Biochemist: The target is a barstar (barnase inhibitor) domain-containing protein from Actinomycetota: MSADSRVPGPLGPLDPLRHGELRGVWWWPGESEESDAPDLVDAADLLVTVADVLEWHSVVLDTSLCEGKESFLQTCSDSFALPSWFGMNWDALVDCLSDLDVGESMGLLIVWRGWQALAAAAPDEFAVALEVLDESAARWEADGVPGAVLLVGGAPEGVVELGVRRLGER

The starting nanobody, numbered sequentially along its chain: QVQLVESGGGLVQAGGSLRLSCAASGFNSSYALMYWYRQAPGKEREWVAAIFGFGGVIEYADSVKGRFTISRDNAKNTVYLQMNSLKPEDTAVYYCYVIVYGGYWGQGTQVTVSA

Folding the sequences together gives this model.
């Protein structure tokens, strides 16, 4: 196959990602609510594959075990491979995320799964995390890097109440 | 292991109809992006139709809109392409393509439309 034949046709609800139109923090509820059987693919796996096809750098942020600020920041440190001198605070996180090295990638995708744990256990900290990710995305855009954060799966109440836009609603 | 097997191709006169099938296995189609592509002799492979697991969204290339219909039977894990009002320019090898945890192509099925 030619390199062009690797690029799929339309991506449906994910097409805004291809065109850099899905900037900032978005919520993708998925349809996995009815699927209790082991899946060969979940929403995060699909999104990582789409990022690969688009030649984007992707990071899966899995916070399913995060119940507060400290565990969230540690998970970010691990997931983004932040330097050992990372200050373990929100301002340091924005600075580190703004300086992420995406190499020759065409964009940056953060796939956030398991966000529901933090939203339930520490809703004020979850709101701050969303603000930090949104600020980070604004800084990527200012540097000319297309970038998006996609919250995947789960109940809507945590993100809807905070005004995060739902992917696929226009 | 993802497997895709196309069937239903053949020879048909212009104005006729064919129904292609893509039997899929090894993945949950609810999170798959599923496509039909075609490649005519001497041309690049081109997208024809898409059906997305998320939301059931369907899209068509302009050249086939109104004549072709993509559909899915989740119980059989099978995607169909109903091709009506066929034209000689629809002559091609038709391929099923799936994005799941990678991109996967079927082997193709030949469609030949005679004038």
């Amino acid at each position: 196959m030619s390199a062009d034949s690797r690029v799929p046709g339309p991506l449906g609800p994910l097409d805004p990602l291809r065109h850099g139109e899905l900037r900032g923090v978005w919520w993708w509820p998925g349809e996995s609510e009815e699927s209790d059987a082991p899946d060969l693919v979940d929403a995060a796996d699909l999104l990582v594959t789409v990022a690969d096809v688009l030649e984007w750098h992707s990071v899966v942020l899995d916070t399913s075990l995060c119940e507060g600020k400290e565990s969230f920041l540690q998970t970010c440190s691990d997931s983004f491979a932040l330097p050992s001198w990372f200050g373990m605070n929100w301002d340091a996180l924005v600075d580190c995320l703004s300086d992420l090295d995406v190499g020759e990638s065409m964009g940056l995708l953060i796939v956030w799964r398991g966000w529901q744990a933090l939203a339930a256990a520490a809703p004020d900290e979850f709101a701050v995390a969303l603000e930090v990710l949104d600020e980070s995305a604004a800084r990527w855009e200012a540097d000319g890097v297309p970038g998006a954060v996609l919250l995947v799966g789960g109940a809507p109440e945590g993100v809807v109440e905070l005004g995060v836009r739902r992917l696929g609603e226009r | 292991q993802v497997q895709l097997v196309e069937s239903g191709g053949g020879l048909v006169q212009a104005g006729g109809s064919l129904r292609l099938s893509c039997a899929a296995s090894g993945f949950n189609s609810s999170y798959a992006l599923m496509y039909w592509y075609r490649q005519a002799p001497g041309k690049e492979r081109e997208w024809v139709a898409a059906i997305f697991g998320f939301g059931g969204v369907i899209e068509y290339a302009d050249s086939v809109k109104g004549r072709f219909t993509i559909s899915r039977d989740n119980a059989k894990n099978t995607v169909y392409l109903q091709m009506n009002s066929l034209k000689p320019e629809d002559t091609a090898v038709y391929y099923c393509y799936v994005i799941v945890y990678g991109g996967y192509w079927g082997q193709g099925t030949q469609v030949t439309v005679s004038a």

Structural biologist: Every structure and every effect on binding here is a computational prediction, not a measurement.

Biochemist: Evaluate the effect of F27L+A50L+Y101F on affinity. The binder's F27 in CDR1 has no steady contact, while A50 in CDR2 grazes target P10 and Y101 in CDR3 grazes target T49.

Structural biologist: Predicted affinity decreases, so the starting design remains the parent. No reliable binding arrangement emerges. Leucine may crowd the space alanine occupies beside P10, but any of the three replacements could be responsible.

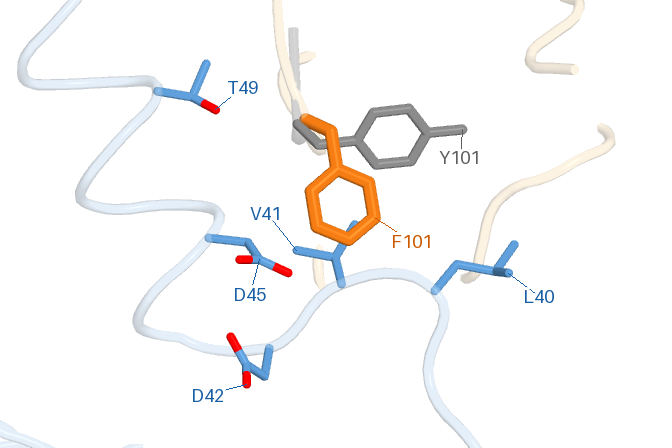
Y101F overlaid on the parent's pose near target D45 and T49, with the old side chain gray, the new one orange and target residues blue. Each close-up shows one of several predicted models, with close polar atoms joined by dashes; the discussion ignores those that don't recur across predictions.

Biochemist: Tighter or looser binding after V57Y+Y101S? V57 in CDR2 rests against target P13, and Y101 just brushes T49.

Structural biologist: Tighter, by prediction, and this becomes the parent. Y57 lies against target G12, while S101 keeps a faint touch on T49. Glycine leaves its backbone exposed, which may suit a flat ring, though the gain could come from either replacement.

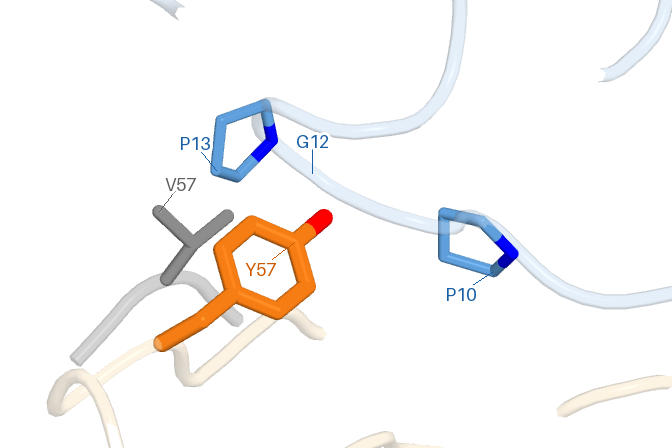
V57Y beside target P10, G12 and P13.

Biochemist: What would you expect L33F+Y57L to do to binding? L33 in CDR1 sits against the target's helical L46 and V50, and Y57 covers G12.

Structural biologist: Probably weaken it, the prediction suggests, so neither is kept. The model cannot place the binder with confidence. A rigid phenyl ring may fit poorly against that helix, or leucine may cover the glycine less well than tyrosine does.

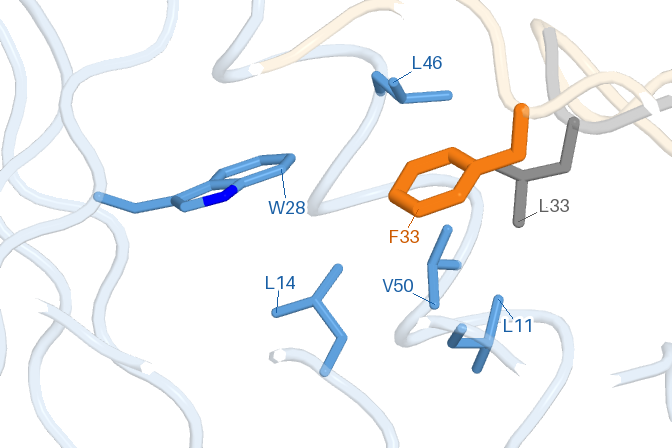
L33F among target L11, W28, L46 and V50.

Biochemist: Evaluate F52Y+G55S, both in CDR2. F52 contacts target L11, and G55 skims target S32.

Structural biologist: Computed affinity decreases, with no dependable pose, and the parent stays. An added hydroxyl may be costly to bury beside a leucine, and serine could restrict a turn that needs glycine's flexibility.

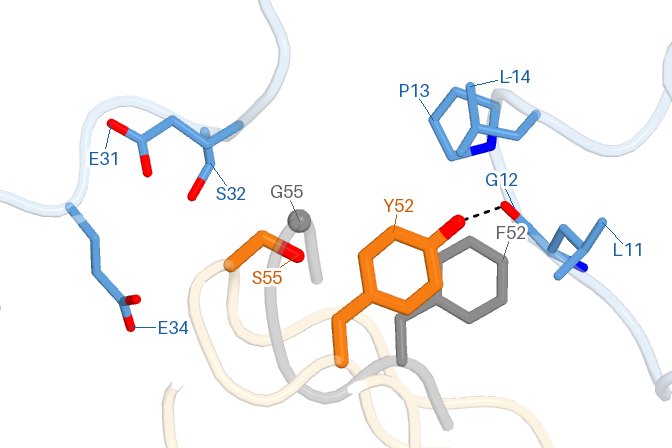
F52Y+G55S near target L11, P13 and S32.

Biochemist: Tighter or looser with A32L+V100L? A32 in CDR1 makes no lasting contact, and V100 in CDR3 forms a backbone hydrogen bond to target T49.

Structural biologist: Much looser in the prediction, so both are dropped. The binder finds no convincing position. Leucine could make the same backbone bond in principle, so I suspect the extra bulk at one site or both disturbs the loops.

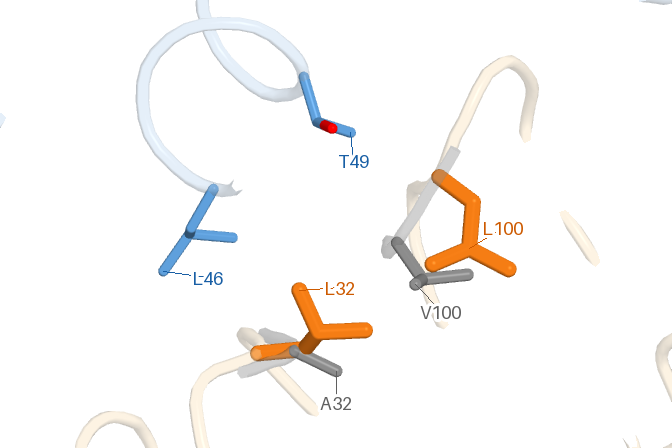
A32L+V100L overlaid on the parent's pose, with target L46 and T49.

Biochemist: What might G56F+G102F do to binding, if anything? G56 in CDR2 has no regular partner, and G102 in CDR3 lightly touches target T49.

Structural biologist: Probably nothing, as modelled, and the parent is unchanged. The binder shifts, with F56 meeting target G30 and E31, and F102 reaching target R6. Its F54 loses target W28, however, so the new packing may simply offset the old.

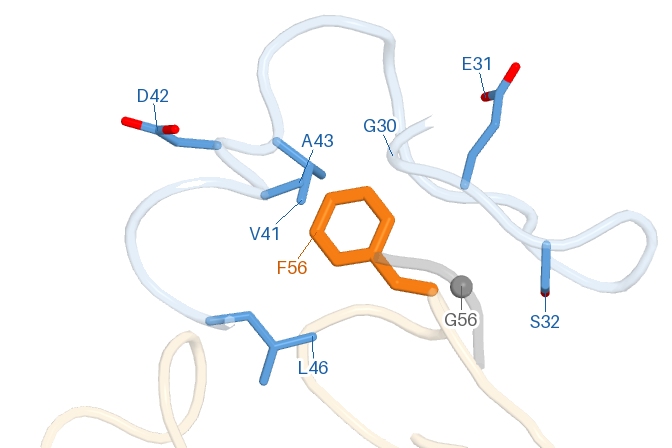
G56F near target G30 and E31, with the parent overlaid on the new pose.

Biochemist: Evaluate F52A+I99R. F52 leans on target L11, while I99 in CDR3 loosely borders target L46, T49 and V53.

Structural biologist: Predicted affinity falls sharply, no trustworthy pose remains, and we keep the parent. Alanine removes the ring from L11, and arginine brings a charge to a largely nonpolar helix face. Either could plausibly undo the packing.

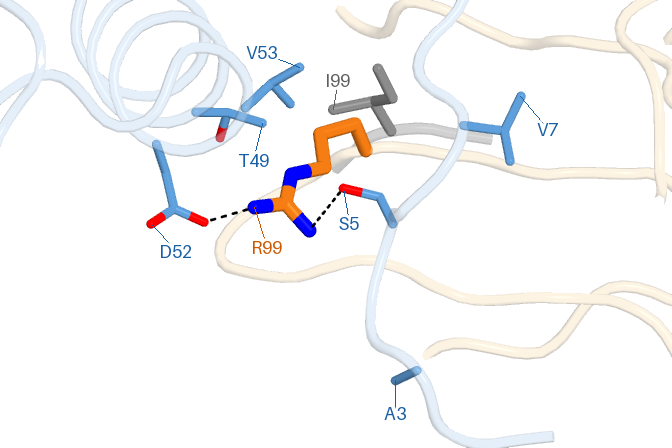
I99R near target T49, D52 and V53.

Biochemist: Tighter or looser after I99L alone, starting from those same light contacts with L46, T49 and V53?

Structural biologist: Tighter, as modelled, making this the new parent. The pose adjusts and L99 settles against target T49, although binder E59 now lies near the similarly charged target D15. This replacement earns the credit by itself. Leucine is as large as isoleucine but branches farther from the backbone, which probably fits the helix surface better.

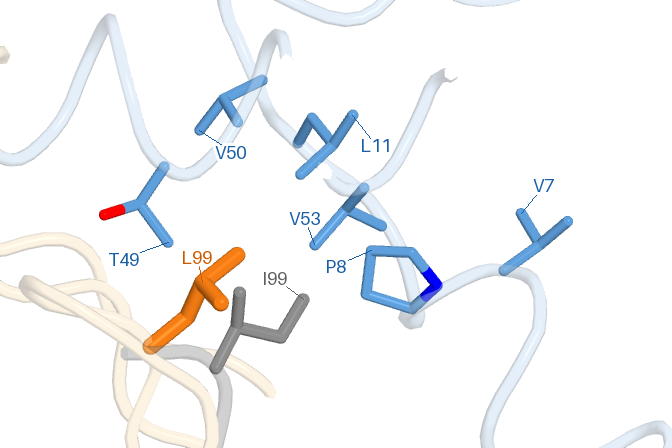
I99L among target P8, T49, V50 and V53.

Biochemist: What do you expect from G26L+Y35K+F54Y? In CDR1, G26 grazes target L40, while Y35 lies against target G9 and P10 and hydrogen bonds to the P10 backbone. F54 in CDR2 contacts target W28, G30 and A43.

Structural biologist: Much weaker binding is predicted, so none carries forward. The complex has no well-defined arrangement. Y35K is a natural suspect, since a flexible, charged lysine is unlikely to reproduce both the ring packing and the hydrogen bond, but it is not tested alone.

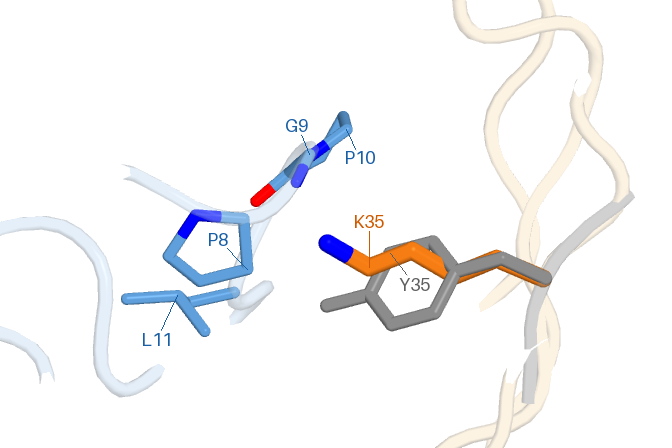
Y35K overlaid on the parent's pose beside target G9 and P10.

Biochemist: Evaluate Y31R+Y57E+L99P. Y31 in CDR1 rests on target D39, D42 and A43, Y57 on P13, and L99 on T49.

Structural biologist: Computed affinity drops steeply, leaving no credible pose, and the parent stands. Arginine might seem suited to those aspartates, but this design gives up two packing rings and puts a backbone-constraining proline into CDR3. Any benefit from the charge would be hidden.

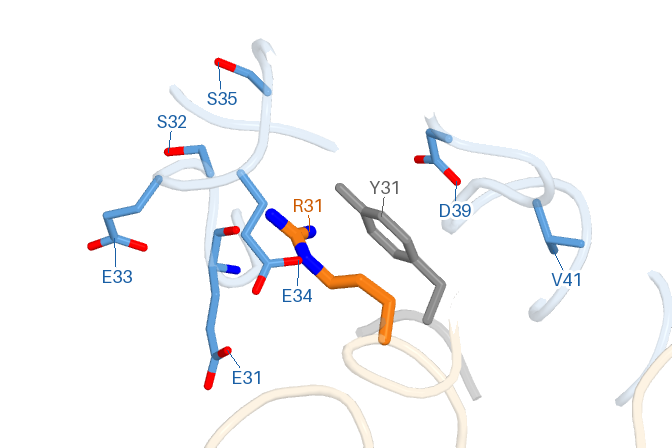
Y31R overlaid on the parent's pose near target E31, E33 and D39.

Biochemist: Tighter or looser after L33I+G53F+G103P? L33 now contacts target L11, G53 in CDR2 brushes target E31, and G103 in CDR3 has no steady partner.

Structural biologist: Far tighter, the prediction says, and all three enter the parent. In a shifted pose, P103 meets target V53, I33 only grazes L11, and F53 has no persistent contact. Binder F54 loses target G30, but Y31 gains W28, G30 and a hydrogen bond to the E31 backbone. Proline may stiffen CDR3 while adding nonpolar contact, and the other two may help indirectly by repositioning Y31.

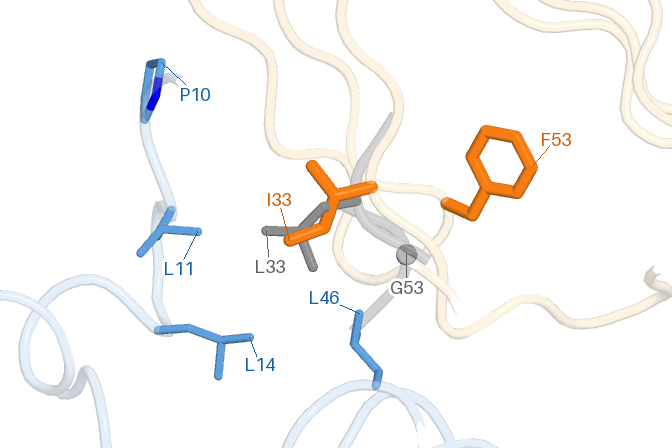
L33I+G53F with target P10, L11, L14 and L46.

Biochemist: What would S29G+Y31P+I33L do, all in CDR1? S29 contacts target D42, and I33 skims L11. Y31 spans target W28, G30, E31, D39, D42, A43 and L46, with its hydrogen bond to E31.

Structural biologist: They are expected to weaken binding greatly, so the parent is retained. G29 loses D42, P31 only brushes L46, and L33 grazes L11 and V50. As the binder moves, its Y35 and framework Y37 pick up target V7 and P8 respectively, but F52 leaves G12 and CDR3 loses its G102–T49 bond and P103–V53 contact. Removing tyrosine's broad footprint is the likeliest cause.

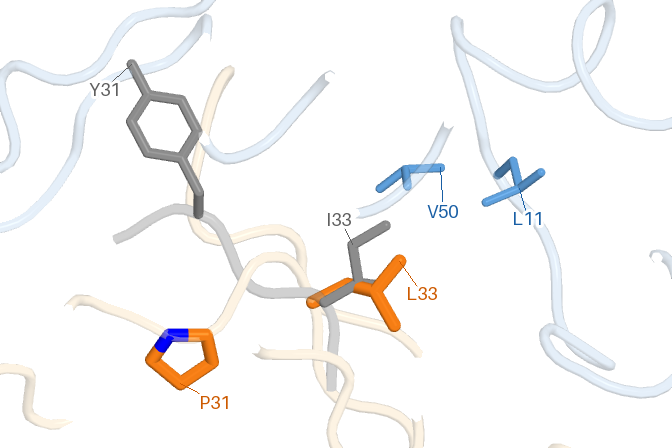
Y31P+I33L near target L11 and V50, with the parent overlaid on the new pose.

Biochemist: Evaluate F53G+L99I, which restores two starting residues. F53 has no steady target contact, and L99 sits against target P8 and T49.

Structural biologist: Predicted affinity decreases greatly, and both reversions are discarded. G53 has no steady contact either, and I99 keeps T49 but loses P8. Binder Y31 also loses W28, G30 and its bond to E31. That fits the idea that F53 supports Y31 indirectly, although isoleucine is already the less favored residue at 99 and may share the blame.

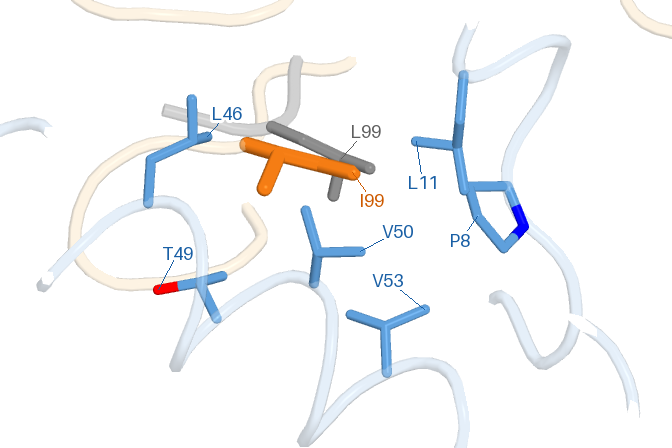
L99I among target P8, L46, T49 and V53.

Biochemist: Tighter or looser with S29T+Y97K? S29 rests on target D42, and Y97, at the base of CDR3, lightly touches target P8 and V53.

Structural biologist: Far looser, as computed, with no settled pose, so the parent holds. Such modest contacts do not readily explain so large a loss. Lysine may be unwelcome beside those nonpolar residues, or threonine's extra methyl may crowd D42.

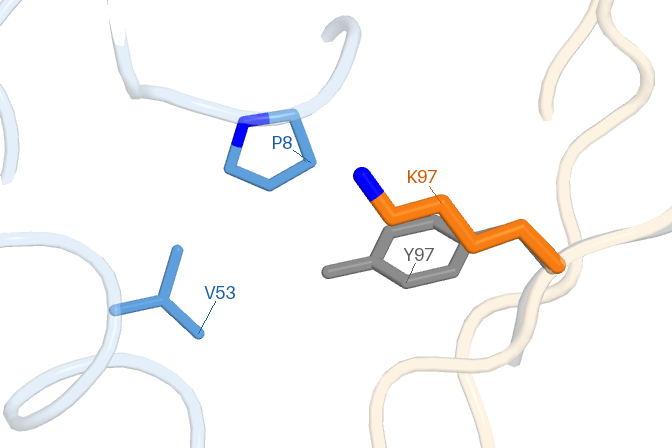
Y97K overlaid on the parent's pose near target P8 and V53.

Biochemist: What would you expect of N28L+F52E+F54L? N28 in CDR1 grazes target D42. F52 covers target L11, G12 and P13, and F54 contacts W28, E31 and L46.

Structural biologist: Weaker binding is predicted, and we stay with the parent. L28 brushes target D39 and L40, E52 only skims W28, and L54 lies against E31 and S32. Binder I33 gains L11 and Y57 trades P13 for P10, while Y31 loses W28. Removing two rings from nonpolar patches, one in exchange for a charge, likely outweighs the new contacts.

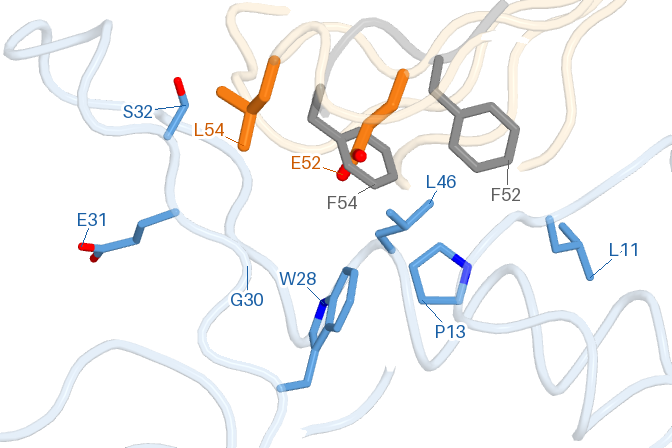
F52E+F54L near target L11, P13, W28 and E31.

Biochemist: Evaluate S29F+Y57S+S101N. S29 contacts target D42, Y57 lies over G12 and P13, and S101 brushes D45 and T49.

Structural biologist: Modelled affinity decreases substantially, so none is adopted. F29 and S57 have no stable contacts, though N101 meets D45. The pose shifts, bringing binder F53 onto target W28 and L46, while Y31 loses W28, G30 and its E31 bond. F53 apparently cannot make up for displacing Y31 and uncovering the target loop.

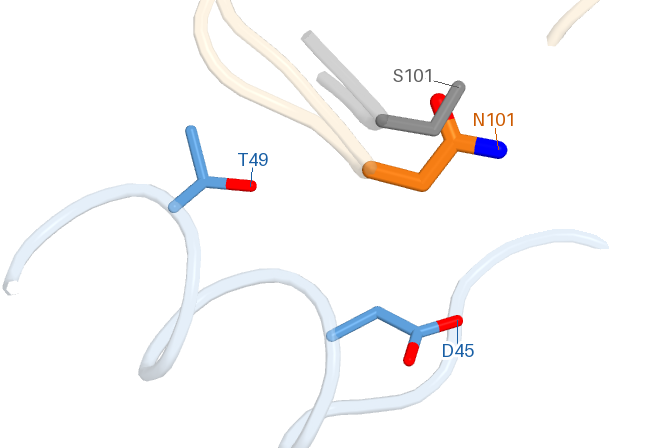
S101N beside target D45 and T49.

Biochemist: Tighter or looser after F52S+G102T? F52 covers target L11, G12 and P13, and G102 makes a backbone hydrogen bond to T49.

Structural biologist: Predicted to be far looser, so neither is kept. S52 loses steady contact and T102 only grazes T49. The binder repositions, its S101 taking over the bond to T49, N28 reaching L40 and I33 meeting L11, but Y31 loses E31 and D39. Serine is probably too small to replace the ring, though threonine may also distort CDR3.

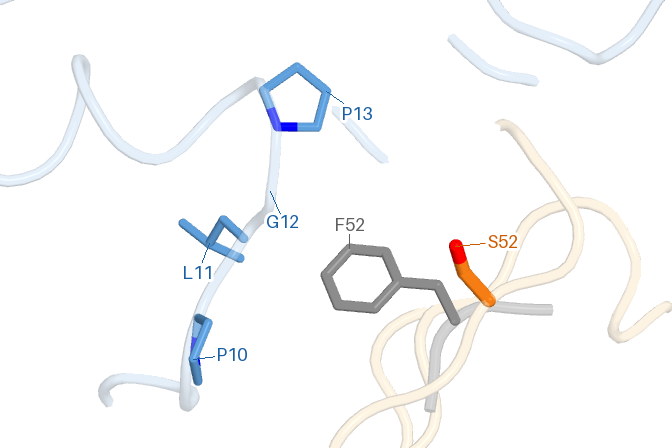
F52S beside target L11, G12 and P13.

Biochemist: Which design is best overall?

Structural biologist: The one carrying L33I+G53F+V57Y+I99L+Y101S+G103P. It has a confidently modelled interface and is predicted to bind far better than the start: QVQLVESGGGLVQAGGSLRLSCAASGFNSSYAIMYWYRQAPGKEREWVAAIFFFGGYIEYADSVKGRFTISRDNAKNTVYLQMNSLKPEDTAVYYCYVLVSGPYWGQGTQVTVSA

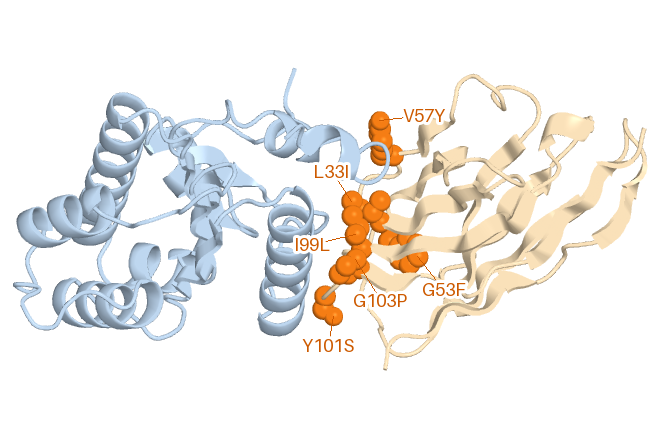
The final complex, with the target pale blue, the binder pale orange and side chains that differ from the start as orange spheres.

Biochemist: What does this target want from a binder?

Structural biologist: The predictions favor aromatic cover for the target loop from G9 to P13, supplied by binder Y35, W47, F52 and Y57, with Y35 and Y37 hydrogen bonding to its backbone. They favor tyrosine at binder 31, spanning target W28 and the helix around D42 while bonding to the E31 backbone. Beside it, small S29 meets D42, F54 packs against W28 and L46, and F53 may give indirect support.

Along the target's T49 and V53, they favor leucine over isoleucine at binder 99, backbone hydrogen bonds from V100 and G102, and a compact proline at 103.

They disfavor designs that remove the rings at binder 31, 35, 52 or 57, put charges against nonpolar patches, or enlarge residues 29, 32 and 50. Only I99L is tested alone, so the other preferences are inferred from contacts and combined replacements.